The target is the ribosomal processing cysteine protease Prp from Lachnospiraceae.

Target sequence: MIRVTVLKDQNLYREFSCIGHAGFDEYGQDIVCAAVSMLVINTINSISSFTKDAISVSSNEEEGRIVCQLPESYSDGCKLLIDSMLLGIREVSEQYGPEFITLTIKEV

Starting nanobody, numbered sequentially along the chain: QVQLQESGGGLVQPGGSLRLSCAASGSNFDLLDFGWYRQPPGKQREWVATIDDGGNTYYADSVKGRFAISRDNAKNTVYLQMNDLKPEDTAVYYCNAEDIHSSSWGQGTQVTVSS

Here is the predicted structure of the unmutated complex.
């Protein structure tokens, strides 16, 4: 089971996180966890490689937690990459349900 | 960090009910998401239910319609109402609190469903 959380301030992304608890997974849960984790990591790497936006990333390997913090303003490219990430996560969440993945968007 | 303490576990017969409580101490209760997990004997810990800071609830398929998670922000307490209990519900039940940066866990309470 994997949890994705996004913090928004009105229309601006502030932070997002991905946490996957290894050892809770059975069959298809391992595949979903790996796919969503890779999507999140690829998005972070894409922002770093293709934009000049100054993001801050932290991780905790024991929890399987990755947290990405966004600057106060960011490029249209950064926004597009995050929107693309969330599109994929929403589709997986709708297909598999909350035993596999949850996506929560919170207003801050 | 928030500290969590579960209570309300015990021995019950199949078809019975229990209400688990998770008392949270520390700041920020209203901002946290809470969950219940369980660890059956000889198995890995599994997700049971979640309640977010907005009060939205989510359940594992195996407990839908039988279990209800709730929160009382005035008492800093999360509840799990477990109805129509089955032998497969036997486990140690753990309370979990999460925010975007960290997870906190209680020490667990034993639930045993046996005739």
């Amino acid at each position: 089971m994997i949890r994705v959380t996004v913090l928004k301030d009105q229309n601006l992304y502030r932070e997002f996180s991905c946490i996957g608890h290894a050892g809770f997974d059975e069959y298809g849960q391992d595949i979903v966890c790996a796919a969503v984790s890779m999507l999140v990591i690829n998005t972070i790497n894409s922002i770093s490689s293709f934009t000049k936006d100054a993001i801050s990333v932290s991780s905790n390997e024991e929890e399987g937690r990755i947290v990405c913090q966004l600057p106060e303003s960011y490029s249209d490219g950064c926004k597009l990459l995050i929107d693309s990430m969330l599109l994929g996560i929403r589709e997986v969440s709708e297909q598999y349900g909350p035993e596999f993945i949850t996506l929560t968007i919170k207003e801050v | 960090q928030v500290q969590l303490q579960e209570s309300g576990g015990g021995l019950v017969q199949p078809g019975g009910s229990l209400r688990l409580s998770c008392a949270a101490s520390g700041s920020n209760f209203d901002l946290l998401d809470f969950g219940w997990y369980r660890q059956p004997p000889g198995k890995q810990r599994e997700w049971v239910a979640t309640i977010d800071d907005g009060g939205n609830t989510y359940y594992a398929d195996s407990v839908k319609g039988r279990f209800a998670i709730s929160r009382d922000n005035a008492k800093n307490t999360v509840y799990l109402q477990m109805n129509d209990l089955k032998p497969e519900d036997t486990a140690v039940y753990y309370c979990n609190a999460e925010d975007i940066h960290s997870s906190s866990w209680g020490q667990g309470t034993q639930v045993t469903v046996s005739s």

All structures here, and all verdicts on whether a replacement helps, hurts or leaves binding alone, come from computation rather than measurement.

Problem: What does D99Q, in the nanobody's CDR3, do to the starting design?

Solution: It is predicted to be very harmful, and the model cannot place the nanobody reliably. D99 hydrogen-bonds to target R65 through its backbone, which glutamine shares, so the contacts do not explain the loss. The aspartate may help shape the loop. The starting design remains the running best.

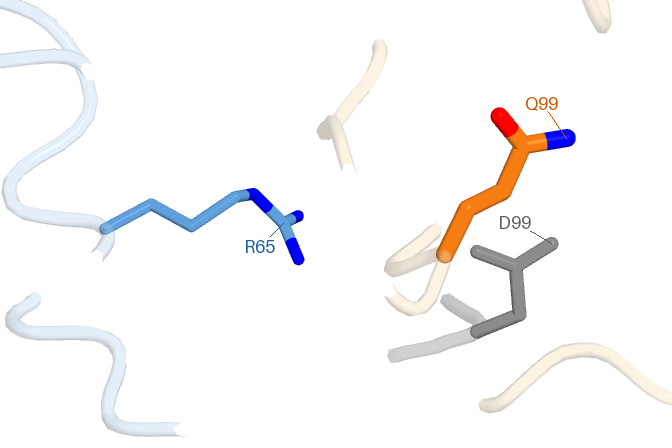
D99Q beside target R65, with the old side chain in gray, the new one in orange and target residues in blue. Here and below, any dashes link polar atoms that lie close in one sampled model; the text goes by what most predictions agree on, which may be fewer bonds.

Problem: How does Y59F+D99R, spanning CDR2 and CDR3, compare with the running best?

Solution: This design is far less likely to bind, by the model, and is dropped. Y59 only grazes target P98, and phenylalanine merely removes its hydroxyl. Arginine reverses the charge at 99, where the backbone meets the positive target R65. That seems the more disruptive replacement, but no dependable complex emerges to show it.

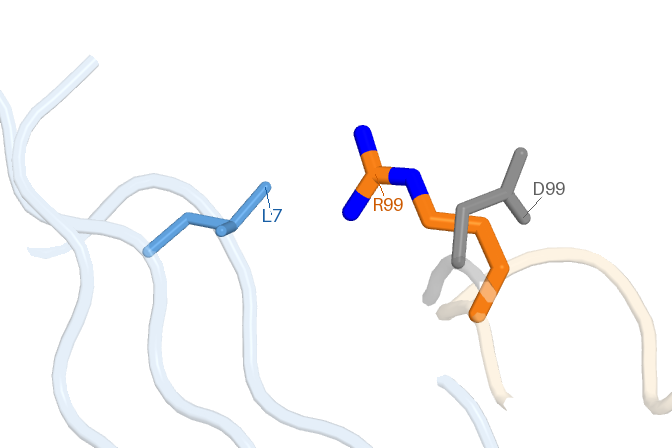
D99R, shown with target L7.

Problem: What happens with T50R+D53M, both in CDR2?

Solution: The modelled interaction gets much weaker, with no settled binding position, so neither replacement is kept. T50 lies at the edge of contact with target R3, and D53 rests against target K106. The pair adds a positive charge near one basic residue and removes a negative charge near another, and either could be costly.

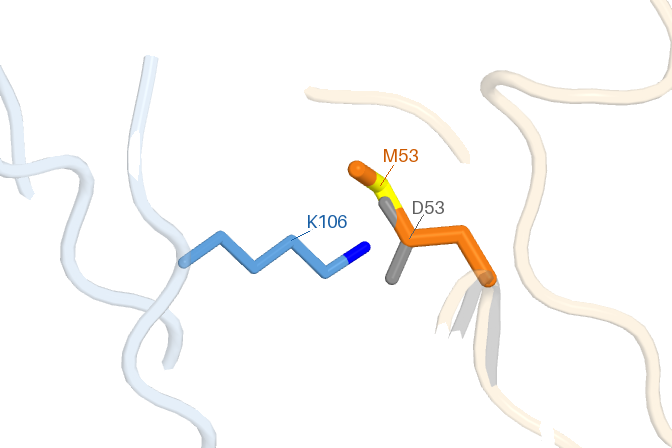
D53M near target K106, with the variant laid onto the earlier design's pose.

Problem: How does T50W fare at that same CDR2 position?

Solution: It is predicted to be helpful, and this design becomes the running best. Where threonine hardly reaches target R3, tryptophan lies against it. A broad aromatic ring suits arginine, offering surface for its aliphatic stem and an electron-rich face for its charge. This added contact probably accounts for the gain.

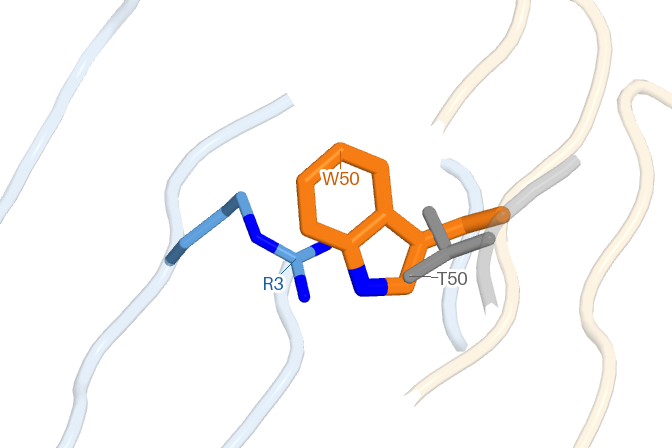
T50W next to target R3.

Problem: With W50 in place, what comes of Y58Q+S103Y, in CDR2 and CDR3?

Solution: The model makes binding far less likely, and the pair is discarded. Y58 sits against target P98, a favorable pairing of rings that glutamine cannot reproduce. S103 now just brushes target H21, E63 and R65, where tyrosine may be too large. The resulting complex is too uncertain to tell lost packing from crowding.

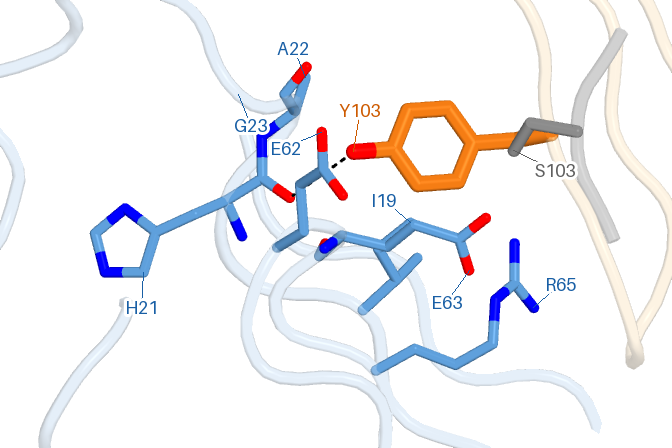
S103Y among target residues including I19, H21, E63 and R65.

Problem: What is the effect of S102T+S103K, at neighboring CDR3 positions?

Solution: The pair is predicted to be very harmful, leaving the nanobody without a clear placement and the running best unchanged. Both serines lightly touch target R65, and S103 also skims H21 and E63. Lysine might pair with E63, but it also brings positive charge toward R65, while branched threonine could restrict the loop.

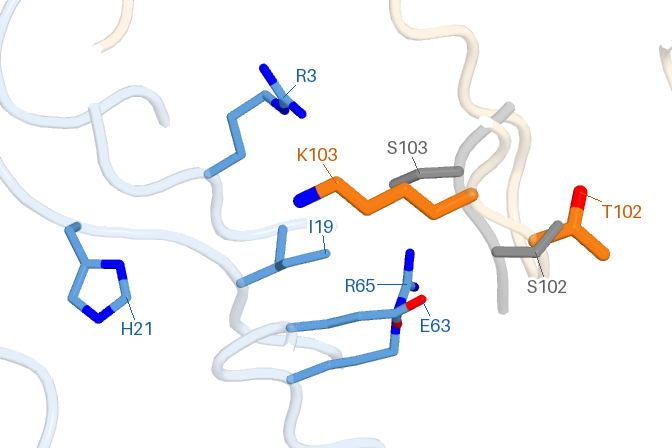
S102T+S103K with target R3, I19, H21, E63 and R65.

Problem: How does the running best respond to W50S+D53G in CDR2?

Solution: The modelled interaction weakens sharply, and both replacements are set aside. W50 covers target R3, and D53 now forms a salt bridge with target K106. Serine cannot supply the ring, and glycine has no side chain for the bridge. Losing both plausibly explains why no convincing complex forms.

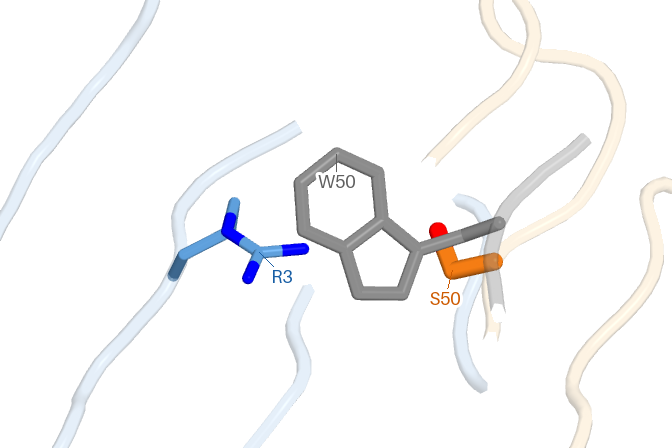
W50S beside target R3.

Problem: Where does D33G+D99E, in CDR1 and CDR3, leave the design?

Solution: It is much less likely to bind, by the model, and is not carried forward. Glycine removes the salt bridges from D33 to target R3 and K106. Glutamate keeps the charge at 99, whose backbone bonds to target R65, but lengthens the side chain. With the docking uncertain, either could be responsible.

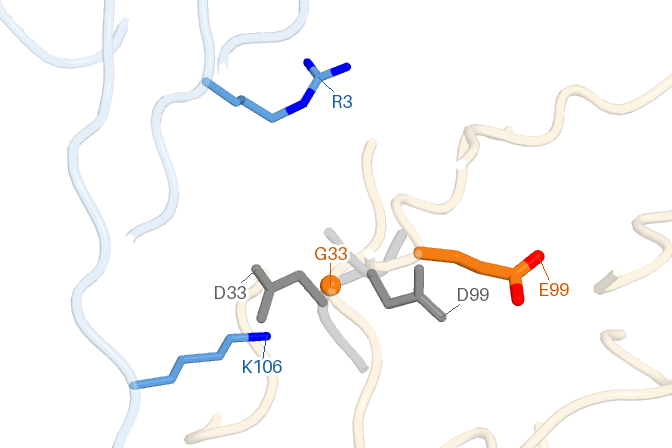
D33G+D99E, drawn with target R3 and K106.

Problem: What does the CDR1 replacement D33W do on its own?

Solution: It is predicted to do great harm, so D33 stays. The aspartate pairs with target R3 and K106, whereas tryptophan is neutral and bulky and yields no trustworthy complex. Although a ring near R3 helps at position 50, this spot appears to need a compact acid.

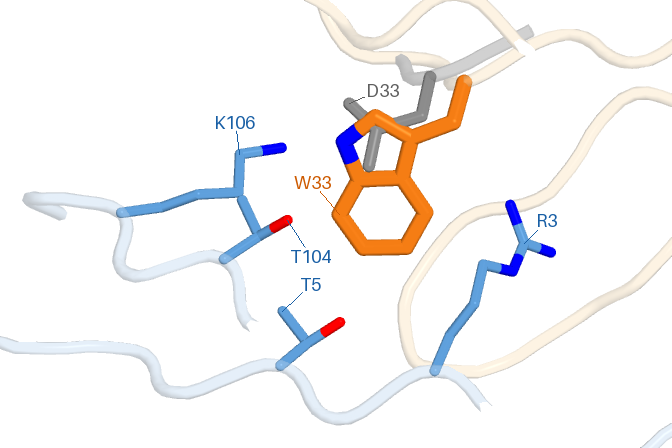
D33W with target R3, T5, T104 and K106.

Problem: What follows from I100Y in CDR3?

Solution: The modelled interaction becomes far weaker, and the running best stands. I100 nestles against target L7, E15, F16 and S17, on the protein's strands, while its backbone bonds to target R65. With tyrosine the model finds no firm arrangement, perhaps because the long, rigid side chain fits this surface poorly.

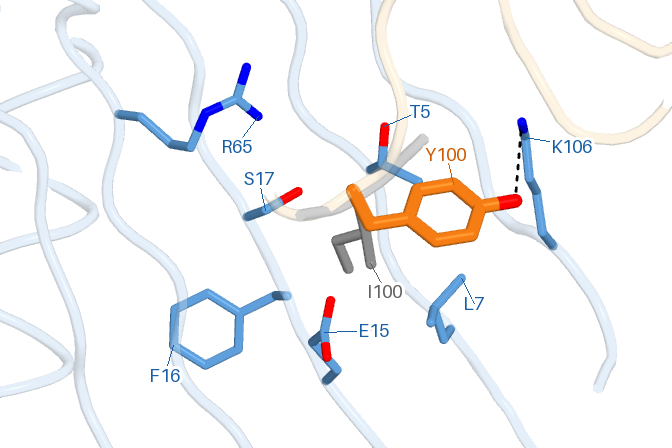
I100Y amid target residues including L7, E15, S17 and R65.

Problem: How does W50Q+N96H, in CDR2 and at the base of CDR3, turn out?

Solution: Binding is far less likely, by the model, and the design is dropped. Glutamine gives up the aromatic face that W50 presents to target R3. N96 has no lasting contact with the target, though histidine could disturb the loop's footing. The complex is poorly defined, and the cost cannot be divided between them.

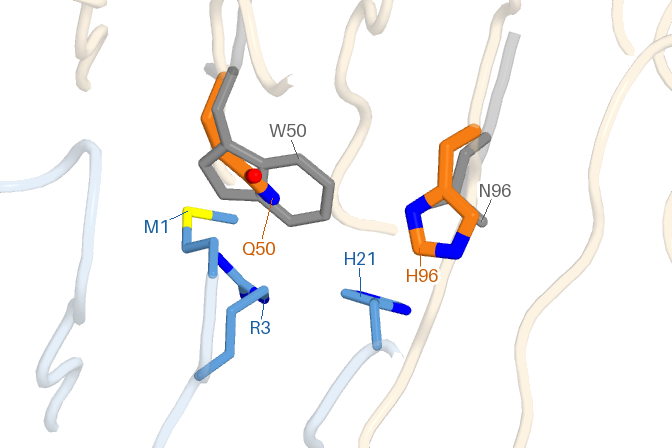
W50Q+N96H with target M1, R3 and H21.

Problem: What does L31I+D52T, in CDR1 and CDR2, bring?

Solution: The modelled interaction gets stronger, and this design is the new running best. I31 only grazes target K106, as leucine does. T52 just reaches target T104, whereas D52 has no stable contact. Elsewhere, nanobody framework residue Y37 gains a hydrogen bond to target R3, and D33 loses its salt bridge to that arginine. Such light contacts explain little, so the benefit may be an indirect adjustment, and it belongs to the pair.

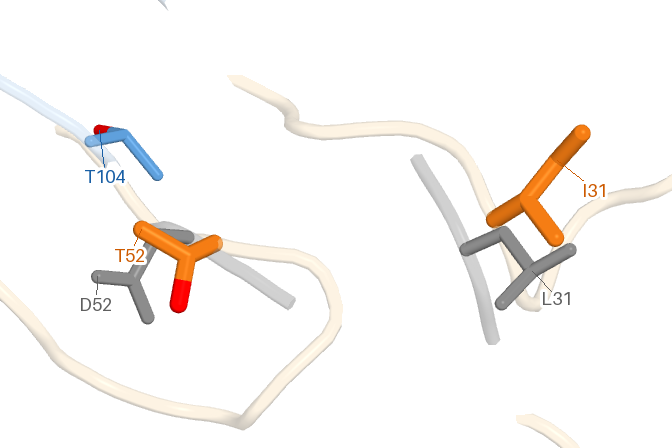
L31I+D52T, shown with target T104.

Problem: With I31 and T52 carried along, how does D53Y+S103Y, in CDR2 and CDR3, compare?

Solution: It is predicted to be highly harmful and is not retained. Tyrosine at 53 cannot keep the salt bridge to target K106. At 103 it puts a large ring where serine skims target E63 and R65. Lost charge pairing, crowding or both may be why the nanobody no longer docks reliably.

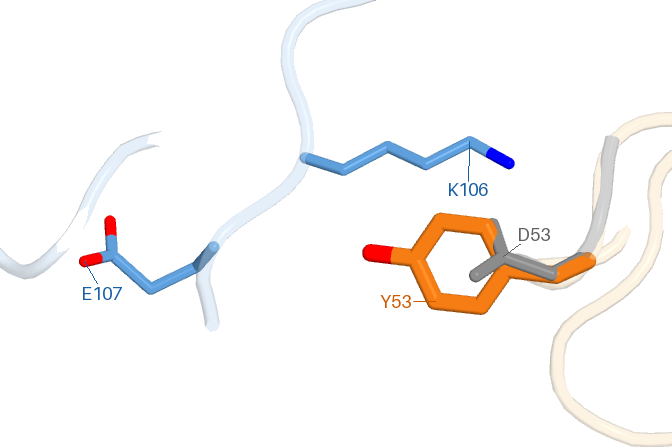
D53Y by target K106 and E107, with the variant laid onto the earlier design's pose.

Problem: What happens when CDR3 takes D99P?

Solution: The modelled interaction gets much weaker, with no credible placement, so D99 is kept. Its backbone bonds to target R65, and proline both restricts the backbone and removes its amide hydrogen. Since glutamine alone also fares badly here, the broader inference is that aspartate supports this loop's shape.

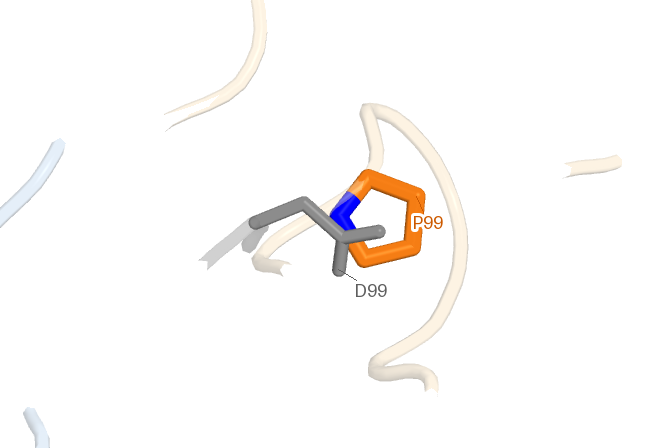
D99P, with no target residue close enough to be drawn.

Problem: How does S102D+S103L in CDR3 affect the running best?

Solution: The design is much less likely to bind, by the model, and is left behind. S102 makes a backbone hydrogen bond to target R65, and S103 sits lightly against target E63 and R65. An acid might seem suited to the arginine, yet no stable arrangement appears. Leucine may fit badly among these charges, or aspartate may distort the loop.

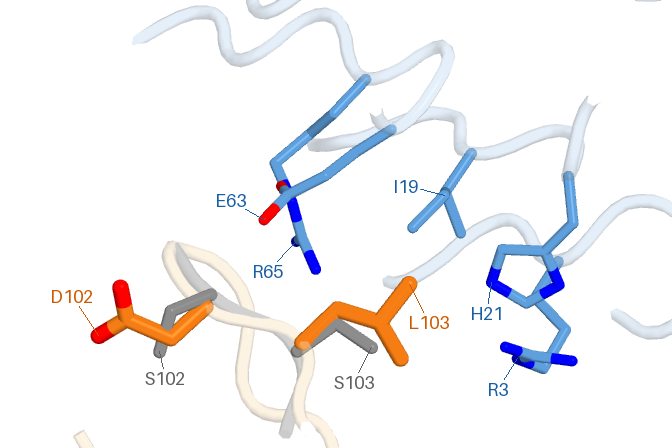
S102D+S103L near target R3, I19, H21, E63 and R65.

Problem: What is the result of E98D+I100Q, both in CDR3?

Solution: The pair is predicted to be very helpful and becomes the running best. The shorter D98 keeps the salt bridges that E98 makes here with target R3 and R65, while giving up close packing against R3. Q100 retains the backbone bond to R65 but lies against target T5 instead of L7, E15, F16 and S17.

Other nanobody residues adjust. H101 gains a backbone bond to target R65 and close contact with E15, and Y58 reaches target T102. D99 and S102 lose their backbone bonds to R65, and A60 leaves target E99. A shorter acid and a flexible polar side chain may let the loop seat better, though neither can be credited alone.

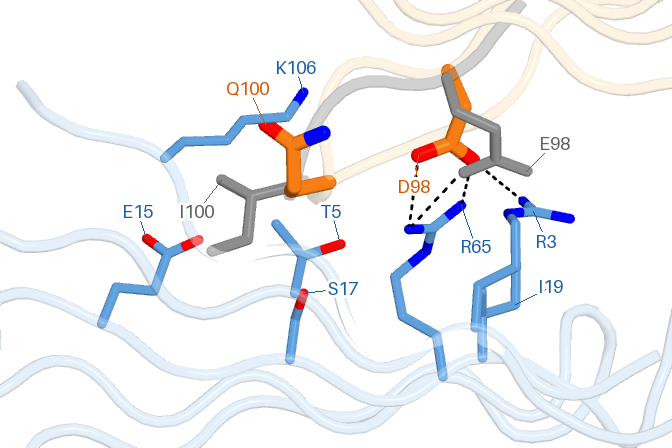
E98D+I100Q with target residues including R3, T5, E15 and R65.

Problem: With D98 present, what does Q100Y do in CDR3?

Solution: The modelled interaction gets far weaker, so Q100 stays. Like glutamine, tyrosine touches target T5 and bonds through its backbone to target R65, and it even adds packing and a hydrogen bond with target K106. These contacts do not explain the decline. Tyrosine also does poorly in place of isoleucine, which suggests that its bulk or rigidity is unwelcome.

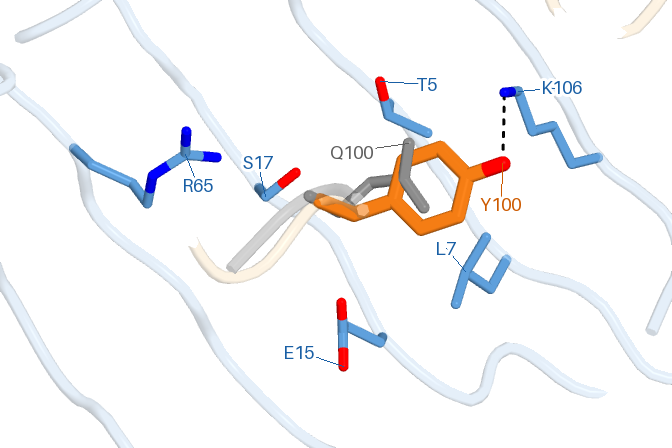
Q100Y with target T5, L7, E15, S17, R65 and K106.

The best design overall carries L31I+T50W+D52T+E98D+I100Q. It has a confidently modelled interface and is predicted to be far more likely to bind than the start.

Final sequence: QVQLQESGGGLVQPGGSLRLSCAASGSNFDILDFGWYRQPPGKQREWVAWITDGGNTYYADSVKGRFAISRDNAKNTVYLQMNDLKPEDTAVYYCNADDQHSSSWGQGTQVTVSS

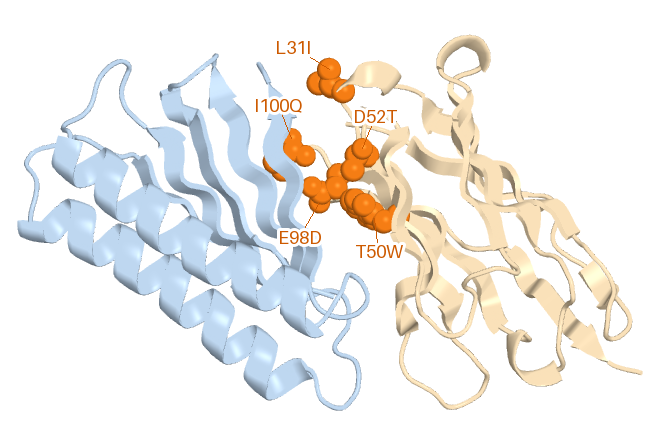
The whole final complex, with the target in pale blue, the nanobody in pale orange and side chains that differ from the start as orange spheres.

The predictions favor a binder that surrounds the basic residues on the target's strands with short acids and well-placed rings. Nanobody D98 pairs with target R3 and R65, while D33 and D53 pair with target K106. W50 covers R3, and Y37 hydrogen-bonds to it.

In CDR3, the model favors a loop that offers backbone hydrogen bonds to target R65. Flexible, polar Q100 does this while touching target T5, and H101 does so while engaging target E15. Small S103 bonds to target E63 and R65. Aromatic residues cover the target's loops: nanobody Y37, W47 and W105 meet F24, W47 also meets M1 and E99, and Y58 meets P98. Of these, only Y58 is ever replaced, and never alone.

The clearest things to avoid, by the model, are tryptophan at nanobody position 33, tyrosine at 100, and glutamine or proline at 99. Removing D53 or W50, adding positive charge near target R3 or R65, and enlarging S102 or S103 also look unfavorable, though that evidence comes only from paired replacements.